Antibody Fv mutations against a Clostridium DUF3791 domain-containing protein

The starting design was an antibody Fv that sat across a helix end, the following loop and a second helix of the target, a DUF3791 domain-containing protein from Clostridium. All structures and binding effects here were computed, and none was measured.

Target sequence: MTNKYSYKGQDITLDIIMKVEKIISIICEKTGETFEEVLKKFYKSNTYKALQNTESVLWAESSQYIVDELFREWESK

Starting design: VH: EVHLLESGGNLVQPGGSLRLSCAASGFTLSKYTMSWVRQAPGKGLEWVSGVSASGGRTDYADAVKGRFTITRDNSKNTLYLQMNSLRAEDTAIYYCAKSGPGSQWGYPASWGQGTLVTVSS VL: DIQMTQSPSSLSASVGDRVTITCQASQDVSGYLAWYQQKPGKAPELRIYDASNLHTGVPSRFSGSGSGTDFTFTISSLQPEDIATYYCQQKRRLRSTFGPGTKVDIK

Structure prediction before any mutation:
Amino acid sequence: MTNKYSYKGQDITLDIIMKVEKIISIICEKTGETFEEVLKKFYKSNTYKALQNTESVLWAESSQYIVDELFREWESK
Amino acid sequence: EVHLLESGGNLVQPGGSLRLSCAASGFTLSKYTMSWVRQAPGKGLEWVSGVSASGGRTDYADAVKGRFTITRDNSKNTLYLQMNSLRAEDTAIYYCAKSGPGSQWGYPASWGQGTLVTVSS
Amino acid sequence: DIQMTQSPSSLSASVGDRVTITCQASQDVSGYLAWYQQKPGKAPELRIYDASNLHTGVPSRFSGSGSGTDFTFTISSLQPEDIATYYCQQKRRLRSTFGPGTKVDIK
Repeated sequence: MTNKYSYKGQDITLDIIMKVEKIISIICEKTGETFEEVLKKFYKSNTYKALQNTESVLWAESSQYIVDELFREWESK
Repeated sequence: EVHLLESGGNLVQPGGSLRLSCAASGFTLSKYTMSWVRQAPGKGLEWVSGVSASGGRTDYADAVKGRFTITRDNSKNTLYLQMNSLRAEDTAIYYCAKSGPGSQWGYPASWGQGTLVTVSS
Repeated sequence: DIQMTQSPSSLSASVGDRVTITCQASQDVSGYLAWYQQKPGKAPELRIYDASNLHTGVPSRFSGSGSGTDFTFTISSLQPEDIATYYCQQKRRLRSTFGPGTKVDIK
């Protein structure tokens, strides 16, 4: 697999993958929604787009911080 | 402000049916996990049922599974609990509860005043 | 269903005392545990969520800790308004279980 994500010369692809998996797990546990519903809604979110932008450094925040951002985003719509 | 008003509690005979309503105001019901929690007189809290925000998932305590059905009407912003085959042990105050916002999601944070269901001969 | 226990079932303490209540789950609930305060004739009120986070407006004398199966709720300095029954609650997805409750009184 080619490196998809880097930050200041460091490959952070695994860090982002593990963060995404943890975020989705937390949301499923808190909401009771199916994995498929959570995945679909998460990948459309502005928070996920910010996570993919490695210069945002959002990937360095805790999974719970990112989950909190997602809930704020979804409640505001 | 968030407000939940339960209604429909009554005296019924064993084997009877009853439908509880929870009218919600101050928030959009379909944005949050909603639940029913009951409390028998002088006893502790017992979770009864919940429905996910999307409405695609519902779940029930073992004691009521197959007899109770949680539904909602988003156009009326109202949650329901249909209770069939009622038993004496279903006697309780039934609370409607809304999950908390943000990081509190999934935890009943806003509660109504409850409605009393009595199942007795 | 996950079984929840609480200890003690009741206690009496003086104003200003440190009060500790424990809650134990029959299986791992990670950190998805809440604490509720219920006064007679009233609906329960959320005090702690995710094991250790204070609900908005809750006084700092309340705290919670733990993970997995063993959880602790503490009132650092008991006040008269803290007379209530306290319940823990585990929550995984939609399904949930409350503990049996701990009644807290003033001596």

Numbering is sequential along each chain. Heavy-chain CDR-H2 hydrogen-bonded to target Glu33 in the loop, while Trp105 in CDR-H3 rested against target Lys30, Thr31, Phe71 and Glu75. Light-chain Asp50 formed a salt bridge with target Lys30, as Arg92 and Arg93 did with target Glu29. Each candidate was made from, and compared with, the best design so far, called the reference.

1. Heavy-chain A53Y and S103Y came out far behind in the prediction. Ala53 (CDR-H2) and Ser103 (CDR-H3) had made backbone hydrogen bonds to target Glu33 and Lys30, respectively. The candidate could not be placed reliably; aromatic rings may have been too bulky for such close approaches.

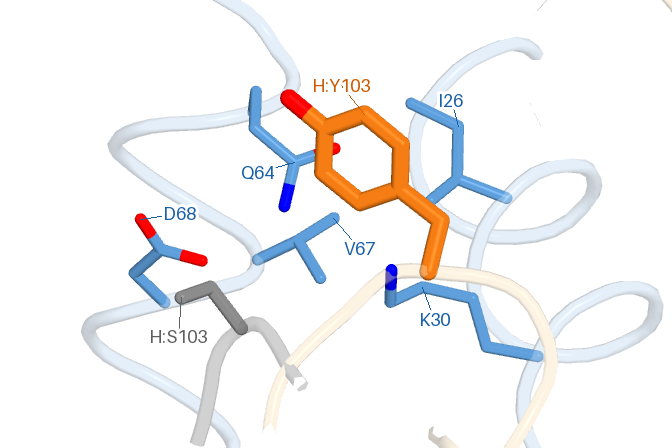
Heavy-chain S103Y, laid onto the reference pose near target Lys30 and Asp68, with the old side chain gray, the new one orange and target residues blue. These views use one predicted model apiece and draw its polar contacts as dashes; the description keeps to bonds found in a majority of the models.

2. Light-chain Y32F and N53R were favored by the calculation and became the reference. In CDR-L1, Tyr32 had leaned on target Glu29, whereas the less polar Phe32 also reached Ile26 and Lys30. In CDR-L2, Arg53 formed a salt bridge with target Asp68, where Asn53 had lacked a steady partner. Either could have outweighed the packing lost between heavy-chain Trp105 and target Glu75, and between light-chain Arg93 and target Gly32.

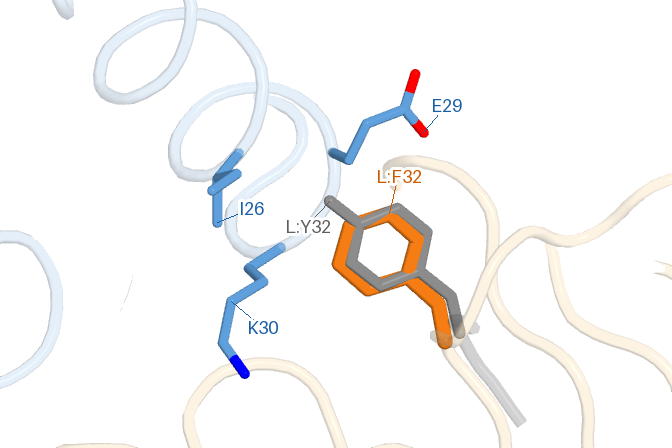
Light-chain Y32F beside target Ile26, Glu29 and Lys30.

3. With heavy-chain G102V and W105L, the modelled interaction got much weaker. Val102 lay against target Phe71, Trp74 and Glu75, more contact than glycine had managed, but Leu105 kept only Thr31 and lost Lys30 and Phe71. The new contacts apparently could not replace an aromatic ring, though valine may also have strained CDR-H3.

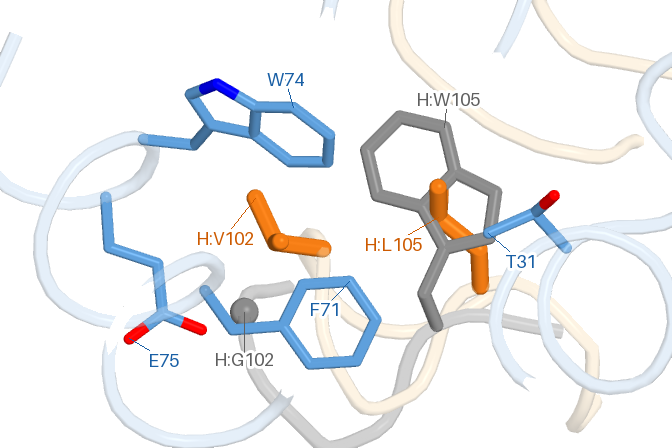
Heavy-chain W105L and G102V near target Thr31, Phe71, Trp74 and Glu75, with the old binder laid onto the new pose.

4. Heavy-chain W105N and G106Q were predicted to be very damaging, and the binding arrangement became uncertain. Asparagine probably covered target Thr31 and Phe71 poorly, and glutamine added bulk where Gly106 had just grazed target Lys30.

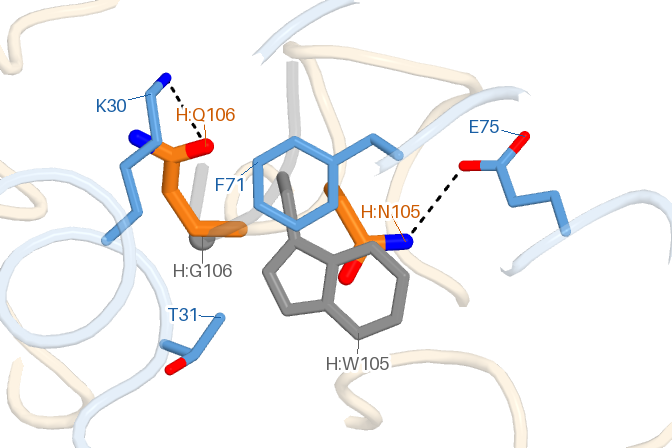
Heavy-chain W105N and G106Q near target Lys30, Thr31 and Phe71.

5. Heavy-chain S52R and W105D scored far below the reference. No dependable model emerged. Despite its complementary charge, arginine may have been too long to replace the Ser52 hydrogen bond to target Glu33, while aspartate put a charge where tryptophan had met target Phe71.

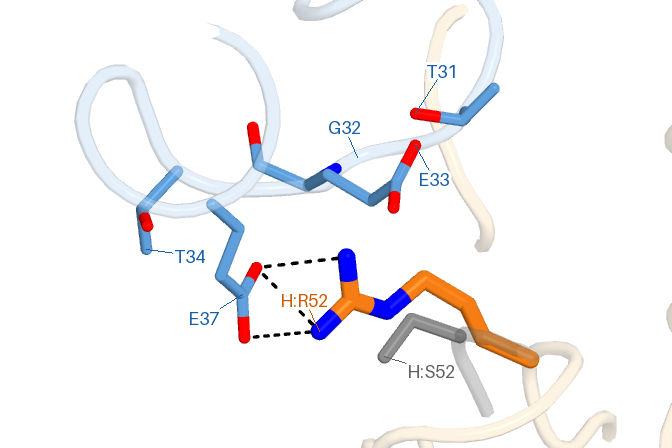
Heavy-chain S52R beside target Glu33, Thr34 and Glu37.

6. The calculation strongly disfavored heavy-chain S52A with light-chain R92L. The pair removed the hydroxyl that bonded to target Glu33 and the CDR-L3 charge that paired with target Glu29. Either loss might explain why the complex was left unresolved.

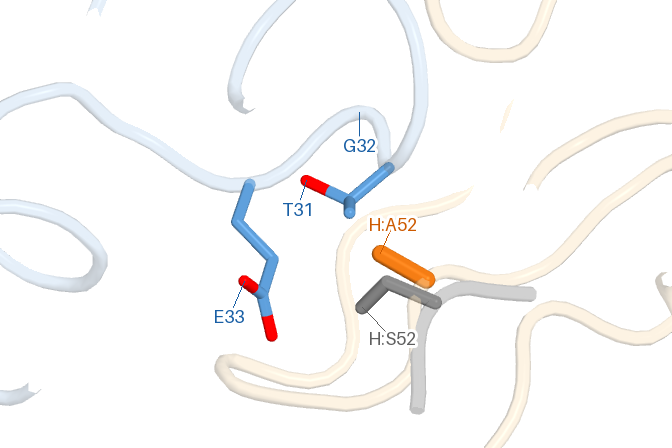
Heavy-chain S52A beside target Thr31, Gly32 and Glu33.

7. Heavy-chain S103N and light-chain L94Y fell far behind in the prediction, without a trustworthy placement. Ser103 had bonded through its backbone to target Lys30, and Leu94 in CDR-L3 had rested on target Gly32. Larger side chains may have crowded either spot.

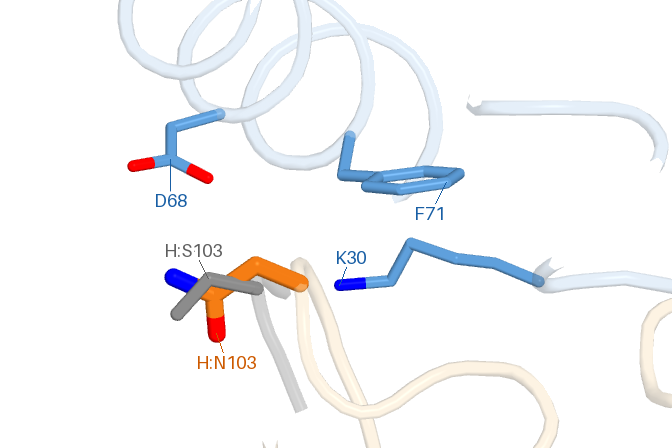
Heavy-chain S103N near target Lys30, Asp68 and Phe71.

8. Heavy-chain Y32F was predicted to be tolerated, scoring about level with the reference, and was not kept. Tyr32 in CDR-H1 had lain against target Glu75, while phenylalanine held no steady contact. That interaction seemed to contribute little at this stage.

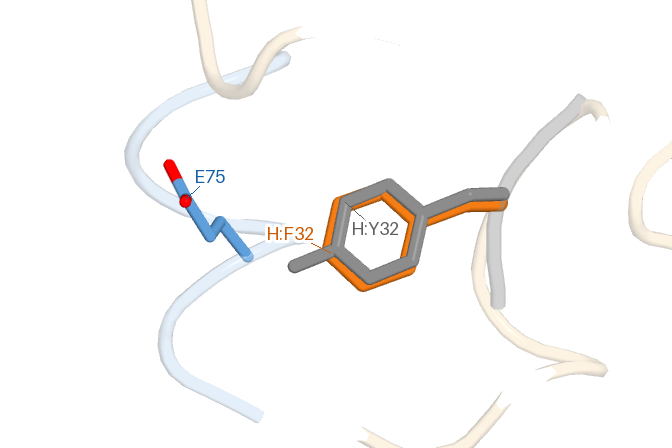
Heavy-chain Y32F near target Glu75.

9. Heavy-chain Y32F, T33S, S54D and G106S together scored far below the reference and could not be positioned with confidence. Since Y32F alone was neutral, the others were likelier causes. Thr33 and Gly106 had only brushed the target, but S54D replaced a hydrogen-bond partner of target Glu33 with a potentially repulsive acid.

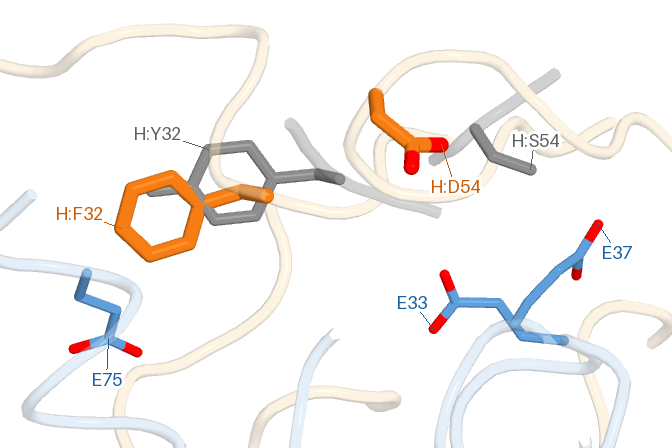
Heavy-chain S54D and Y32F with target Glu33, Glu37 and Glu75.

10. Heavy-chain S54E and R57G left the modelled interaction much weaker and its geometry in doubt. An acid again replaced the serine bonded to target Glu33, and glycine removed the side chain that had rested on target Thr34. CDR-H2 became more negative, plausibly a poor match for this acidic patch.

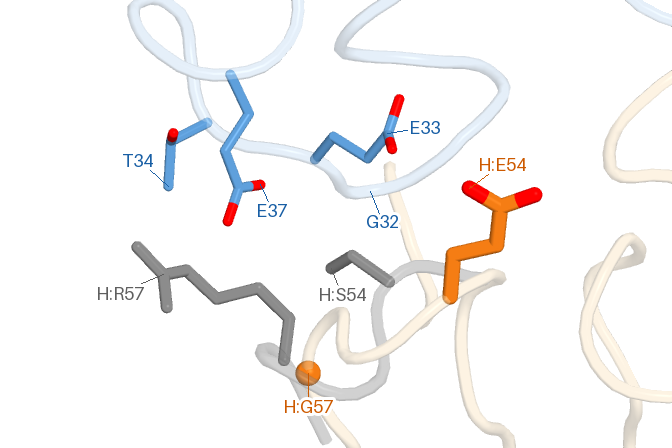
Heavy-chain S54E and R57G near target Glu33, Thr34 and Glu37.

11. Heavy-chain T33I, R57N, P101A and Q104E came out ahead in the prediction and were all carried forward. Ile33 settled against target Thr31, which threonine had scarcely reached. Asn57 traded arginine's contact with target Thr34 for hydrogen bonds to Glu33 and Glu37, suggesting that a short amide suited these acids. Position 101 still only skimmed target Glu75, and 104 still had no steady contact. Light-chain Arg93 also regained target Gly32 and bonded to the Glu33 backbone. No mutation could be credited individually.

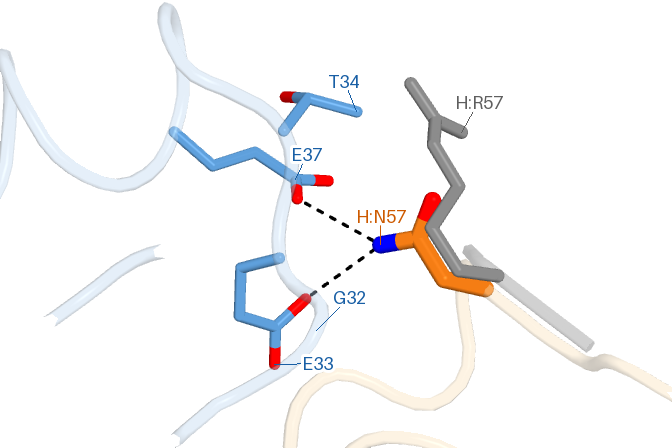
Heavy-chain R57N beside target Glu33, Thr34 and Glu37.

12. Heavy-chain K31D and light-chain L94Q were heavily disfavored by the calculation, which found no reliable pose. Lys31 had only brushed target Lys77, but aspartate there may have been repelled by nearby target Glu75. Glutamine made the leucine contact with target Gly32 polar.

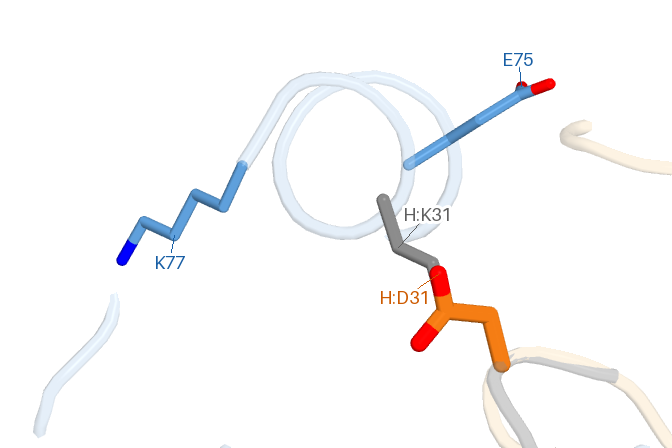
Heavy-chain K31D, laid onto the reference pose near target Glu75 and Lys77.

13. Heavy-chain W105D with light-chain L94Y was predicted to be severely damaging, with no settled binding mode. The ring covering target Lys30, Thr31 and Phe71 was gone, and the side chain over target Gly32 was bulkier. Both mutations had appeared in earlier losing pairs, but neither was tested alone.

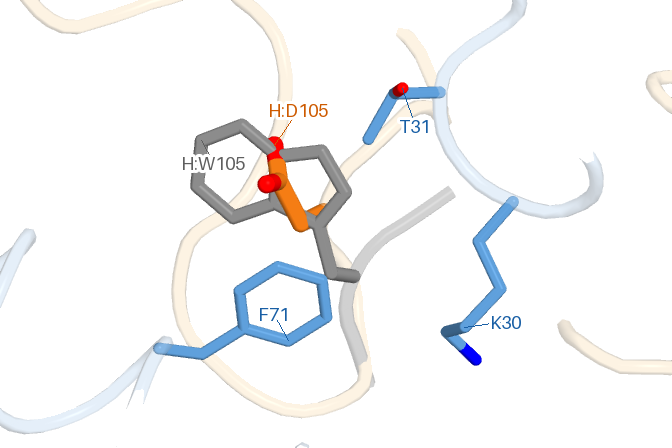
Heavy-chain W105D near target Lys30, Thr31 and Phe71.

14. With heavy-chain W105Y, the modelled interaction got stronger, and this candidate became the reference. Tyrosine kept target Thr31 and Phe71 but gave up Lys30. Heavy-chain Lys31 gained a hydrogen bond to the backbone of target Glu75, while heavy-chain Gly102 lost its bond to that residue. A smaller aromatic ring may have fitted better, though the contacts did not clearly explain the gain.

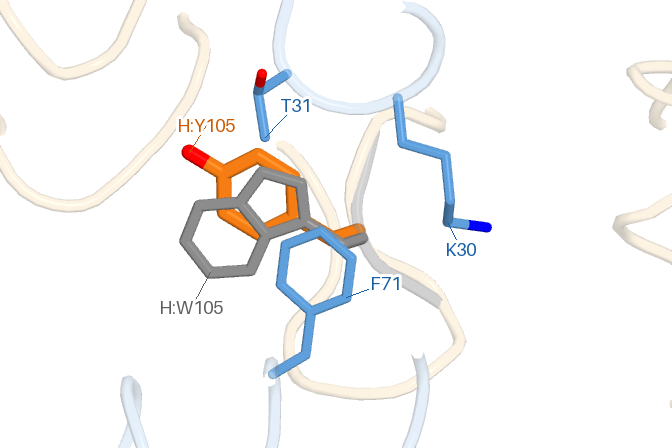
Heavy-chain W105Y beside target Lys30, Thr31 and Phe71.

15. Heavy-chain Y32H, G102I and Y107L with light-chain F32K scored far below the reference. Light-chain Lys32 formed a salt bridge with target Glu29 but lost phenylalanine's contact with Ile26. In the heavy chain, Ile102 pressed on target Phe71, His32 lost tyrosine's hydrogen bond and packing with target Glu75, and Leu107 no longer grazed target Lys30. Heavy-chain Lys31, Ser103 and Tyr105 also lost their holds on target Glu75, Lys30 and Thr31, respectively, suggesting a broadly disturbed fit.

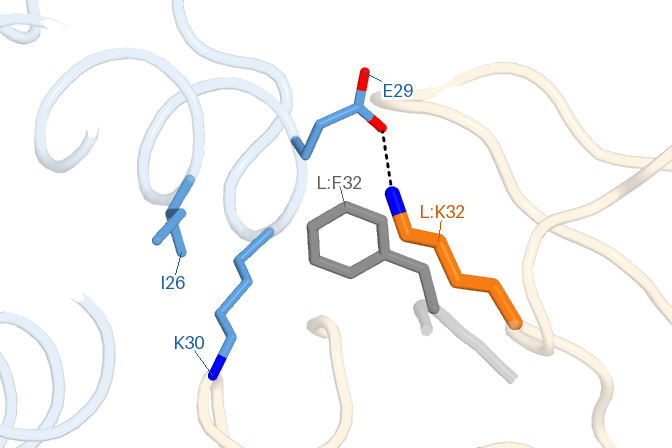
Light-chain F32K beside target Ile26, Glu29 and Lys30.

16. Light-chain R53H came out behind in the prediction. The salt bridge to target Asp68 vanished, and histidine, shorter and mostly uncharged, found no steady partner. As a lone mutation, it pointed to a real contribution from Arg53 in the model.

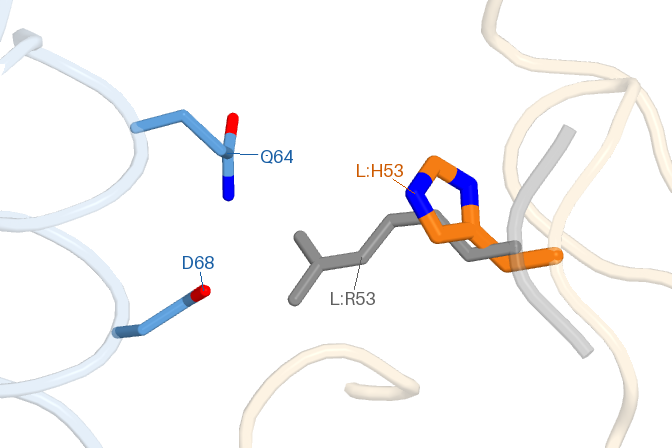
Light-chain R53H near target Gln64 and Asp68.

17. Heavy-chain S52G, S54N and Y107D with light-chain D50G were strongly disfavored by the calculation, and the pose was undetermined. The candidate replaced the serines bonded to target Glu33, the tyrosine brushing target Lys30 and the aspartate paired with that lysine, probably disturbing too many anchors at once.

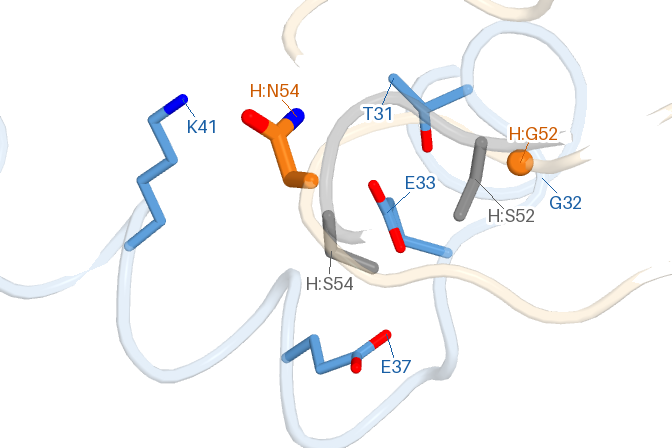
Heavy-chain S54N and S52G, laid onto the reference pose near target Glu33 and Glu37.

The best design was candidate 14, carrying light-chain Y32F and N53R and heavy-chain T33I, R57N, P101A, Q104E and W105Y. It came out far ahead of the start in the prediction, with a confidently modelled interface.

Final design: VH: EVHLLESGGNLVQPGGSLRLSCAASGFTLSKYIMSWVRQAPGKGLEWVSGVSASGGNTDYADAVKGRFTITRDNSKNTLYLQMNSLRAEDTAIYYCAKSGAGSEYGYPASWGQGTLVTVSS VL: DIQMTQSPSSLSASVGDRVTITCQASQDVSGFLAWYQQKPGKAPELRIYDASRLHTGVPSRFSGSGSGTDFTFTISSLQPEDIATYYCQQKRRLRSTFGPGTKVDIK

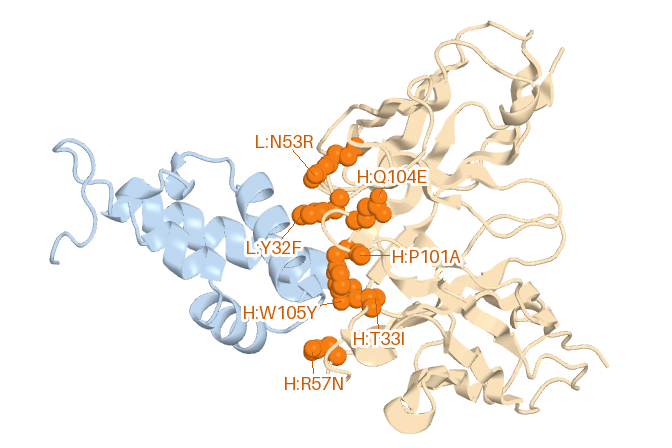
The final complex, with the target pale blue, the binder pale orange and side chains that differ from the start as orange spheres.

Against this target, the predictions favored an aromatic at heavy-chain 105 over target Thr31 and Phe71, preferably tyrosine, and arginine at light-chain 53 to reach target Asp68. Single mutations supported both preferences. Grouped mutations suggested small, neutral hydrogen-bond donors at heavy-chain 52, 54 and 57 for target Glu33 and Glu37, and nonpolar side chains at heavy-chain 33 and light-chain 32 and 94 for target Thr31, Ile26 and Gly32, respectively. The best model also kept light-chain Asp50 on target Lys30, and light-chain Lys91 and Arg93 around target Glu29.

The predictions argued against acids at heavy-chain 31 or 54, non-aromatic residues at heavy-chain 105, and added bulk at heavy-chain 53, 102, 103 or 106, although each was seen only alongside other mutations.